Scientist: How does a binder hold a site that is partly oily surface and partly the exposed edge of a β-strand? One calls for close packing, the other for well-aligned hydrogen bonds, and charged side chains border both. The target is an Lrp/AsnC family transcriptional regulator from Pseudomonadota, possibly just one domain of it.

The target sequence is MDRKILQCLQHNARLSNADLAREVGLSPSACSRRVRDLEETGVIQRYAMLVDPVAAGMPVSVFINVALDKQVEQDLEAFETAIRALPEVMECYLMTGDSDYLLRVVASDVSAFKQFLMDQLTRIPGVANIRSSFALNQVKYLTALPLPE

The starting design, a 92-residue minibinder, is RRRRDLVAFAEQIWRKNKKKGKQKFALDAFLESDDEEAKKIKKFLFELLDMAKDILDEYKDDEDVDVDIDEFFFDENGRFEFNLSLTRRRRR

The two are predicted to dock like this:
């Protein structure tokens, strides 16, 4: 039931309540209550549209492995706080393995990425190693989760 | 010209890694392609080399930072790999 609501909204968040209710087999009032509950509990996190990064002038996408010099609690929080303030950083994950973090960074061009790297990322305290790999092509980027039964 | 300077820089990277002969041949073949997709990839490649050269020049006298181009090579399909690393050394 709520799985079907999420499936529909993940593929078209602009569905009207009436259309959504019809698609999932609920009355409009029951559908509206369920969607509201999903929003209030945070199962529906937010609504967003996707923009073509090339058309928007942000075609450079870079994956960056970052290793910190010390892995004490204070160093991790300081790094993460700094990353949250950087709009160029689209994603940041604390990783298992040899690197501490994996970032995805977008930029308008390679020169803008160089500026970000030199002026922002390398300046964050505790950063010991940065390894940048440039994405040549985005083959797949899916936002709709394959929901379990 | 700037392109010739960047090709010389690429050869320097490959000489350090003992890959110069094979990679120089692959680069020359890649540069001779005229199709539109290859032109876009060529432009991106030279932008990356230019960036890498600028970063290396910026840190050439900094004993605390090591800049390295870890993986720069062309595969059998004419695609390339490019990875840039910066490592900050401890003073103590």
């Amino acid at each position: 039931m709520d799985r079907k609501i999420l499936q529909c909204l993940q593929h078209n968040a602009r569905l009207s309540n009436a259309d959504l209710a019809r698609e999932v087999g609920l009355s409009p009032s029951a559908c509206s209550r369920r969607v509201r509950d999903l929003e209030e509990t945070g199962v529906i996190q937010r609504y967003a549209m996707l923009v073509d990064p090339v058309a928007a002038g942000m075609p450079v996408s870079v994956f960056i492995n970052v290793a910190l010099d010390k892995q004490v609690e204070q160093d991790l929080e300081a790094f993460e706080t700094a990353i949250r303030a950087l709009p160029e950083v689209m994603e940041c994950y604390l990783m298992t393995g040899d690197s501490d973090y994996l970032l995805r960074v977008v930029a308008s061009d390679v020169s803008a990425f160089k500026q970000f790297l030199m002026d922002q990322l390398t300046r964050i305290p505790g950063v010991a190693n940065i390894r940048s790999s440039f994405a040549l092509n985005q083959v797949k980027y899916l936002t709709a989760l394959p929901l379990p039964e | 010209r700037r392109r010739r300077d960047l090709v010389a820089f690429a050869e320097q990277i490959w000489r350090k890694n003992k890959k110069k002969g094979k990679q120089k041949f692959a680069l020359d073949a890649f540069l001779e392609s005229d199709d539109e997709e290859a032109k876009k990839i060529k432009k991106f490649l030279f932008e990356l080399l230019d960036m890498a050269k600028d970063i290396l020049d910026e840190y050439k006298d900094d004993e605390d930072v090591d800049v390295d181009i870890d993986e720069f090579f062309f595969d059998e399909n004419g695609r390339f790999e490019f990875n840039l690393s910066l490592t900050r050394r401890r003073r103590r």

Colleague: Every structure and outcome here is a computational prediction, and none comes from an assay. The binder's third helix lies across target V110, F113, K114, M118, F134 and L136, while its second strand pairs with the target's strand from A128 to S132.

Scientist: In the binder's first strand, D70 forms a salt bridge with target R131. What's the binding outcome of D70E?

Colleague: No meaningful shift is predicted. Glutamate keeps the bridge, and binder S85 gains a hydrogen bond to target N129. The flexible arginine can probably accommodate an acid of either length. The starting sequence remains the working design.

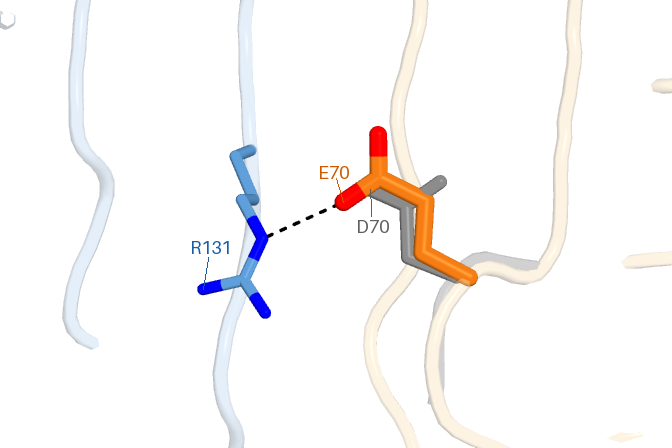
D70E beside target R131, with the old side chain in gray, the new one in orange and the target's residues in blue. Dashes in these pictures mark polar contacts in a single prediction; a bond that most other predictions lack is treated as absent in the text.

Scientist: Does D70Y, at that same salt bridge, impair binding?

Colleague: Yes, predicted binding is impaired, so D70 stays. Tyrosine rests against target R131 and hydrogen-bonds to it, but binder E71 and N83 lose their contacts with that arginine. A neutral ring seems a poor replacement for a negative charge here.

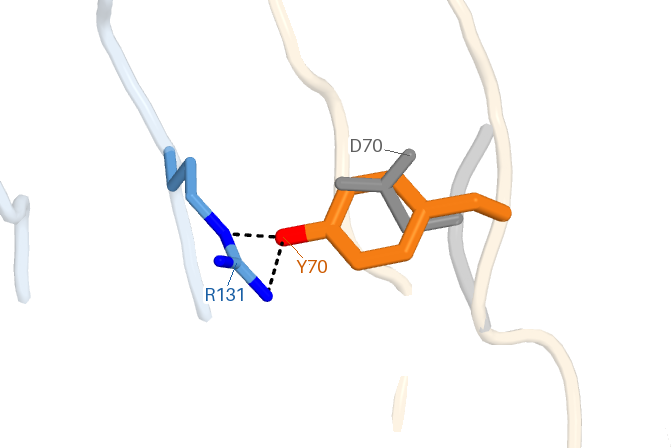
D70Y with target R131.

Scientist: Binder L84, in the second strand, makes a backbone hydrogen bond with target S132. Which direction does affinity move with L84A?

Colleague: Downward, in the prediction. The backbone bond survives, while binder F80 loses contact with target L136. Leucine has no steady side-chain contact with the target, but its bulk may help seat the strand in a way that a methyl group cannot. The candidate is set aside.

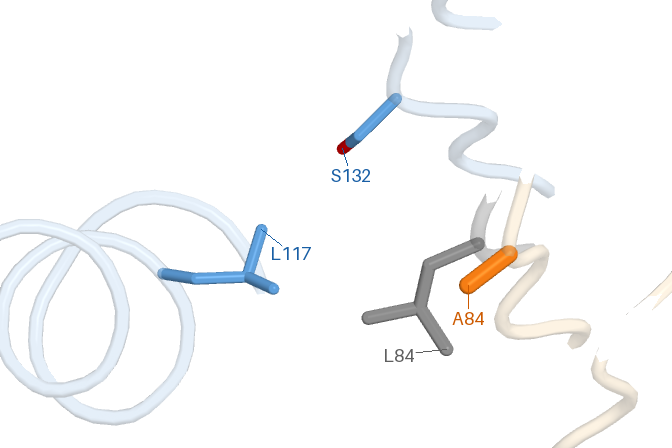
L84A with target L117 and S132.

Scientist: On the third helix, binder E58 lies against target M118. Any binding benefit from E58Y?

Colleague: Yes, a predicted benefit, and this candidate becomes the working design. Tyrosine also contacts M118, and an aromatic face probably suits methionine's nonpolar, sulfur-containing side chain better than a carboxylate does. The gain comes even though binder E71 loses its bridge to target R131.

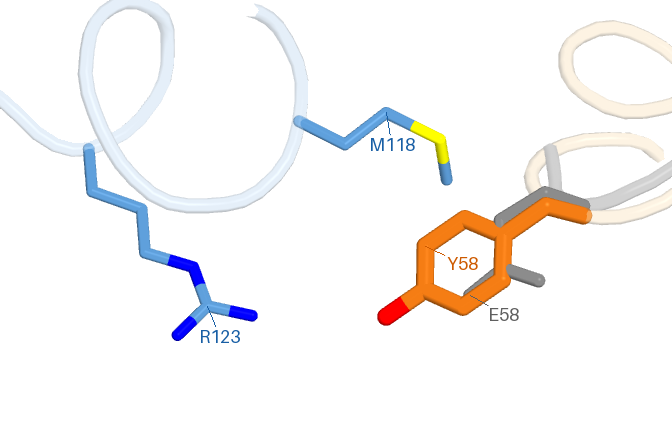
E58Y with target M118 and R123.

Scientist: Back to binder L84 and its backbone bond with target S132. Explain what L84W does to binding.

Colleague: It impairs predicted binding, so leucine stays. Tryptophan keeps the bond and presses against target L117 and S132, while contact with target R131 passes from binder N83 to S85. The large ring may nudge the strand out of its best fit, despite touching more of the target.

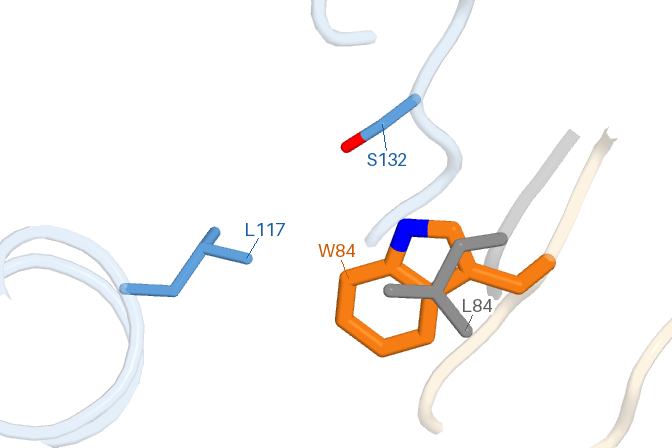
L84W with target L117 and S132.

Scientist: Binder E47, on the third helix, touches target V110. Suppose I claim that E47R would impair recognition of the target. True?

Colleague: True, recognition is predicted to suffer, and E47 is retained. Arginine still touches V110, and binder E71 even regains its bridge to target R131, so the contacts don't explain the decline. Glutamate's charge may help stabilize the helix or suit its surroundings.

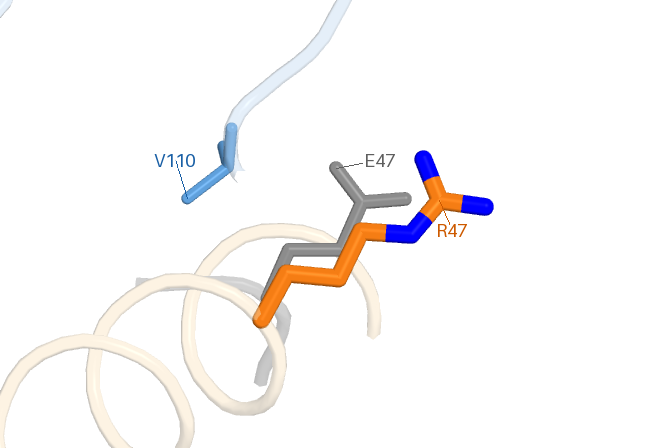
E47R with target V110.

Scientist: What's the outcome of L84R, again where the binder's backbone bonds to target S132?

Colleague: A large predicted reduction. The candidate has no reliable bound arrangement, so its contacts can't be interpreted. A plausible cause is the cost of burying a charge near target L117 and I130. The working design still carries only E58Y.

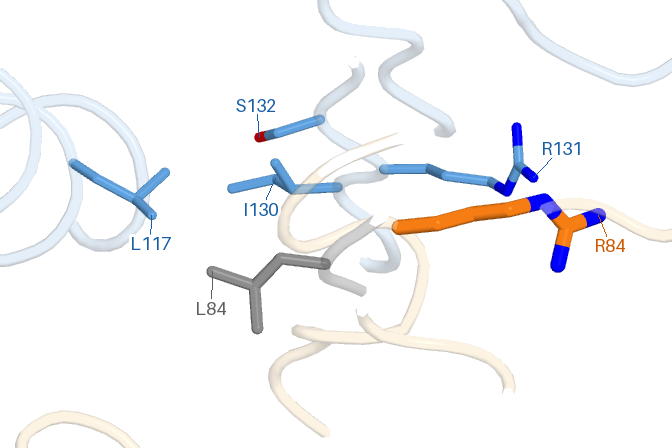
L84R laid onto the earlier design's pose, with target L117, I130, R131 and S132.

Scientist: Farther along that strand, binder L86 pairs backbone to backbone with target I130. Does L86S impair binding?

Colleague: Yes, predicted binding is severely impaired, and leucine stays. The binder shifts: S86 pairs with target A128, and binder F82 now pairs with target S132 and touches target L117. Binder I55 leaves target K114 and M118, and binder D70 loses its salt bridge. The strand appears to slip out of register, perhaps because small, polar serine cannot anchor it.

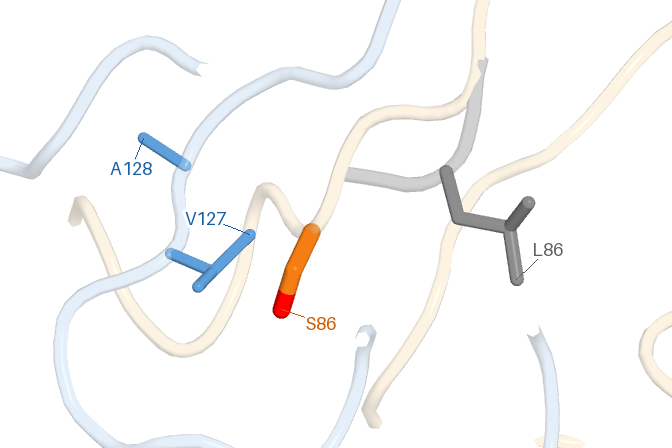
L86S with target V127 and A128, the old binder laid onto the new pose.

Scientist: Binder I41, on the third helix, has no steady contact with the target. Which way does affinity move with I41Y?

Colleague: Upward, by prediction, so I41Y joins E58Y in the working design. Tyrosine reaches target L136, and binder E71 recovers its bridge to target R131. The longer side chain probably extends the hydrophobic interface to a surface that isoleucine cannot reach.

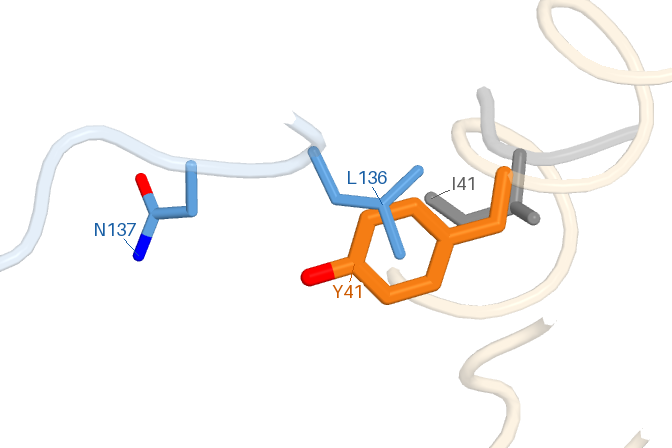
I41Y with target L136 and N137.

Scientist: Binder N77 sits in a loop, with no lasting target contact. Any benefit from N77K?

Colleague: No benefit and no harm are predicted. Lysine doesn't engage the target either, and this loop position likely accepts either polar side chain. The substitution isn't carried forward.

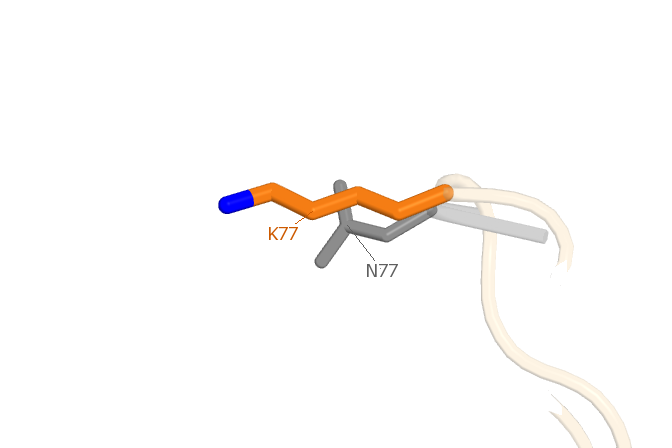
N77K, with no target residue close enough to be drawn.

Scientist: In the second strand, binder F82 rests on target F134. Explain what F82H does.

Colleague: It greatly weakens predicted binding, so F82 stays. Histidine touches target F134 and L136, but binder Y41 and F80 both lose L136, and binder D70 loses target R131. A smaller, more polar ring probably disrupts the hydrophobic cluster that phenylalanine supports.

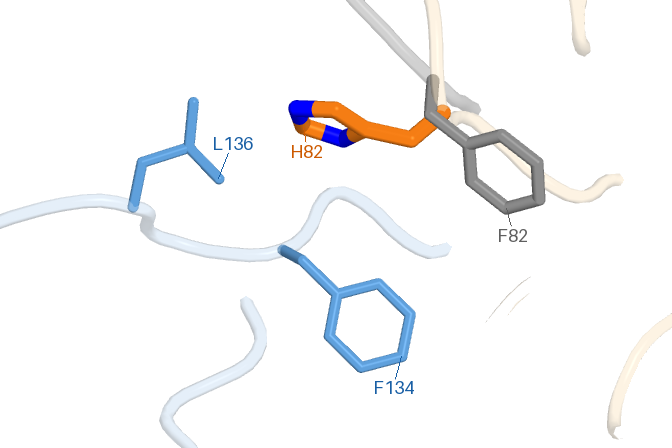
F82H with target F134 and L136.

Scientist: Binder K43, on the third helix, makes no steady target contact. Say K43E would impair recognition. True?

Colleague: Not true; recognition is predicted to improve, and the working design becomes I41Y+K43E+E58Y. Glutamate makes no steady contact either. Binder R90 forms a salt bridge with target D69, but that is elsewhere in the interface and offers no direct explanation. Reversing the charge may help the binder's own fold or its overall electrostatics.

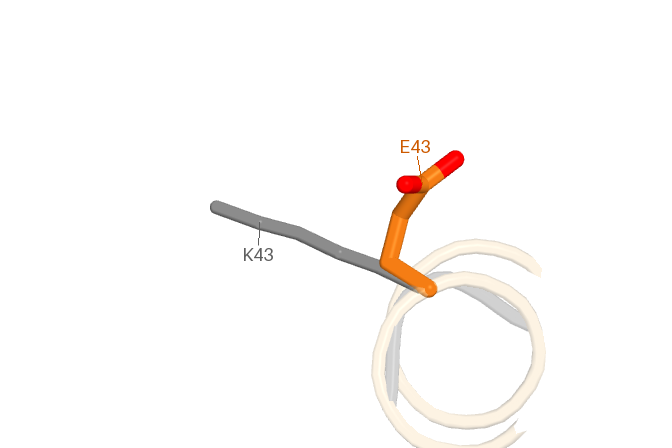
K43E, with no target residue near enough to be drawn.

Scientist: What's the outcome of L84F, at the binder's backbone link to target S132?

Colleague: A reduction in predicted binding. Phenylalanine keeps that link and reaches target L117. Binder L86 gains contact with target T122, while binder S85 trades its hydrogen bond to target N129 for contact with target R131. With alanine, tryptophan and arginine also faring worse, the position seems to need leucine's moderate size and nonpolar shape. L84 stays.

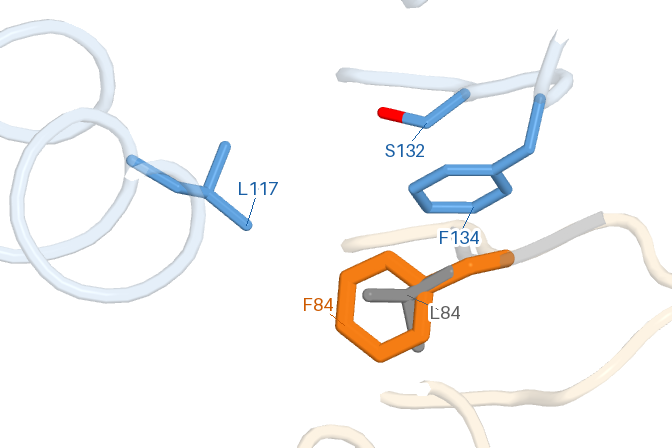
L84F with target L117, S132 and F134.

Scientist: Binder F44, on the third helix, nestles against target V110, F134 and L136. Does F44Y impair binding?

Colleague: No; predicted binding is left intact. Tyrosine meets the same residues, suggesting that the ring does the work and the hydroxyl is simply tolerated. The working design keeps F44.

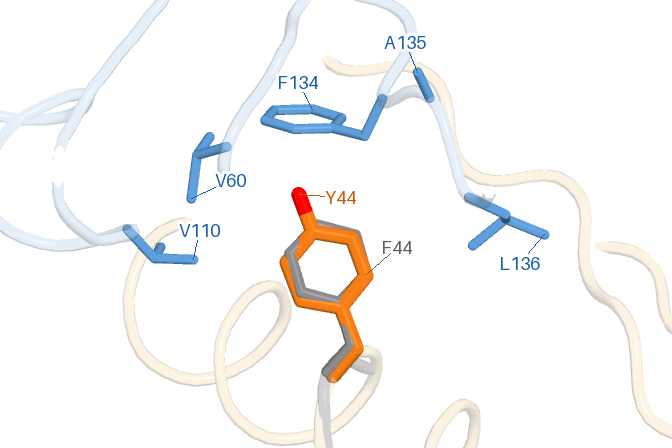
F44Y with target V60, V110, F134, A135 and L136.

Scientist: Return to binder E47, which touches target V110. Which direction does affinity move with E47F?

Colleague: Steeply downward in the prediction, so E47 stays. Phenylalanine finds no steady contact, and the binder repositions. Its Y58 and Y59 make new hydrogen bonds around target M118, T122 and R123, but its Y41 and F44 leave target L136, and its D70 leaves target R131. A nearby valine evidently doesn't guarantee a good seat for a bulky ring.

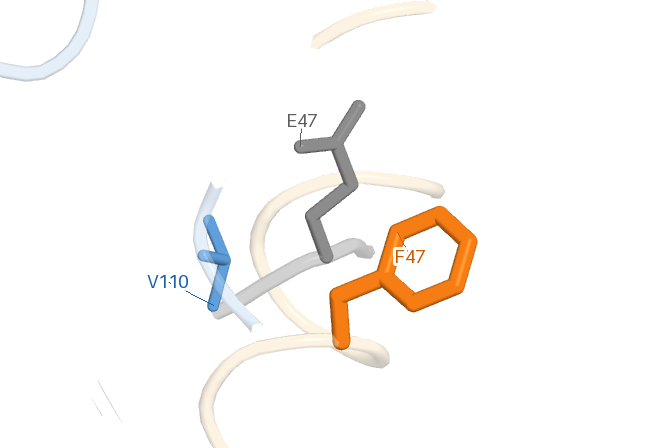
E47F with target V110.

Scientist: Binder L86 hydrogen-bonds through its backbone to target N129 and I130. Any benefit from L86I?

Colleague: Neither benefit nor harm is predicted, and L86 remains. Isoleucine keeps the I130 pairing and touches target L117, although the bonds from this position and binder S85 to target N129 go, as does binder R88's packing against target A128. Set beside the serine result, this suggests that nonpolar bulk matters more than the exact branching.

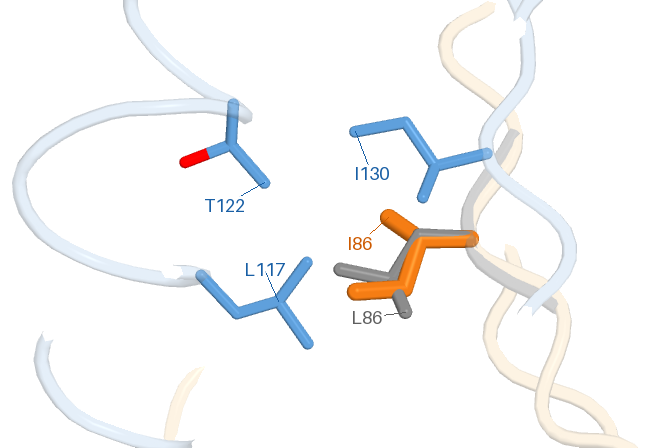
L86I with target L117, T122 and I130.

Scientist: Explain what E47P does, at the binder's helical contact with target V110.

Colleague: It strongly impairs predicted binding and isn't adopted. Proline still touches V110, but binder F44 no longer does, and binder S85 loses its bond to target N129. Proline lacks the backbone NH that a helix needs and probably distorts this one. Since arginine and phenylalanine also do worse, glutamate may contribute through both its charge and its fit in the helix.

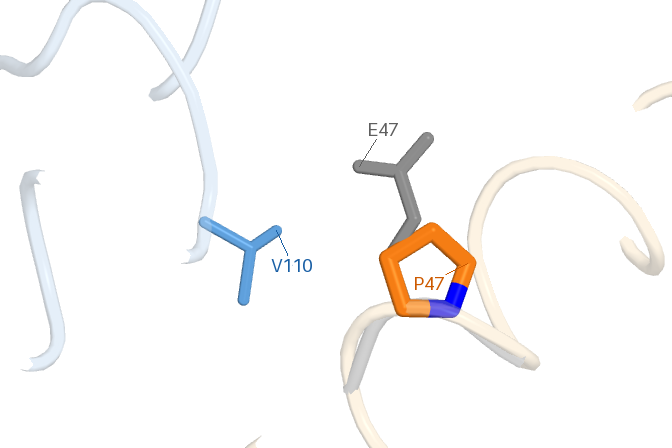
E47P with target V110.

Scientist: In the second strand, binder N83 lies against target R131 and hydrogen-bonds to target S133. Is it true that N83V would impair recognition?

Colleague: Not true; predicted recognition stays steady. Valine keeps the R131 contact but gives up the hydrogen bond. Binder D70 gains packing against R131, and binder R90 loses its bridge to target D69. Valine's preference for strands may offset the losses, or those polar contacts may add little. N83 is retained.

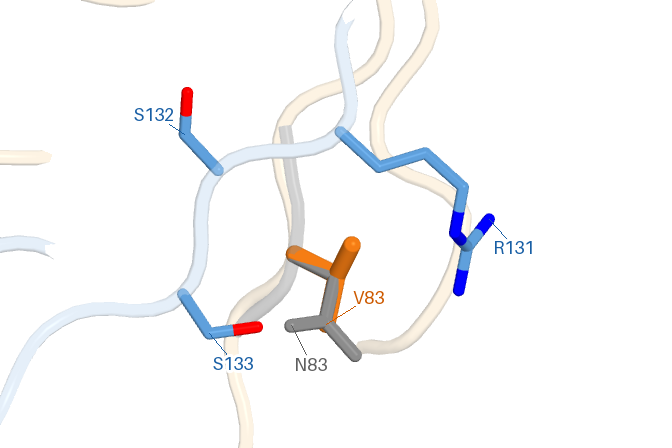
N83V with target R131, S132 and S133.

Scientist: Which design comes out best overall?

Colleague: The one carrying I41Y+K43E+E58Y. It is predicted to bind far better than the starting design, with a confidently modelled interface.

Its sequence is RRRRDLVAFAEQIWRKNKKKGKQKFALDAFLESDDEEAKKYKEFLFELLDMAKDILDYYKDDEDVDVDIDEFFFDENGRFEFNLSLTRRRRR

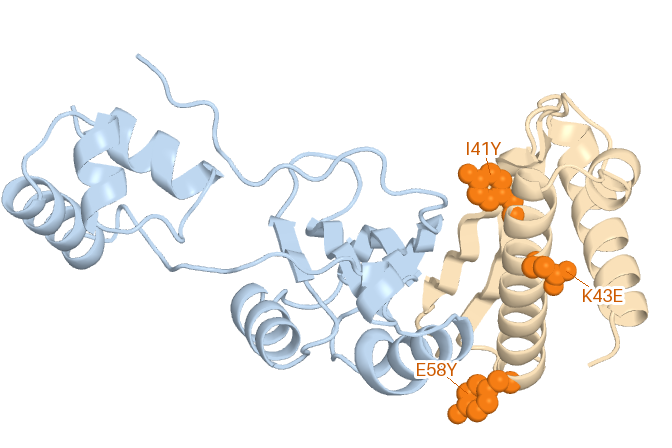
The final complex, with the target in pale blue, the binder in pale orange and the side chains that differ from the start as orange spheres.

Scientist: So what does this target want from a binder?

Colleague: The predictions favor broad hydrophobic coverage beside a well-seated strand. Binder F44, L48, M51 and F82 gather around target F134, and binder I55 covers target K114 and M118, though L48, M51 and I55 are untested by substitution. Tyrosines at binder positions 41 and 58 help by meeting target L136 and M118, and position 44 accepts phenylalanine or tyrosine.

On the binder's strand, the predictions favor phenylalanine at 82, leucine at 84 and leucine or isoleucine at 86, with more latitude at 83. They also favor an acid at binder position 70, facing target R131, and glutamates at binder positions 43 and 47, for reasons the contacts leave open.

The binder substitutions to avoid are histidine at 82, serine at 86, tyrosine at 70, a small, aromatic or positively charged residue at 84, and arginine, phenylalanine or proline at 47. Several of these add contacts yet weaken predicted binding, so a new contact is best judged by what happens to the rest of the interface.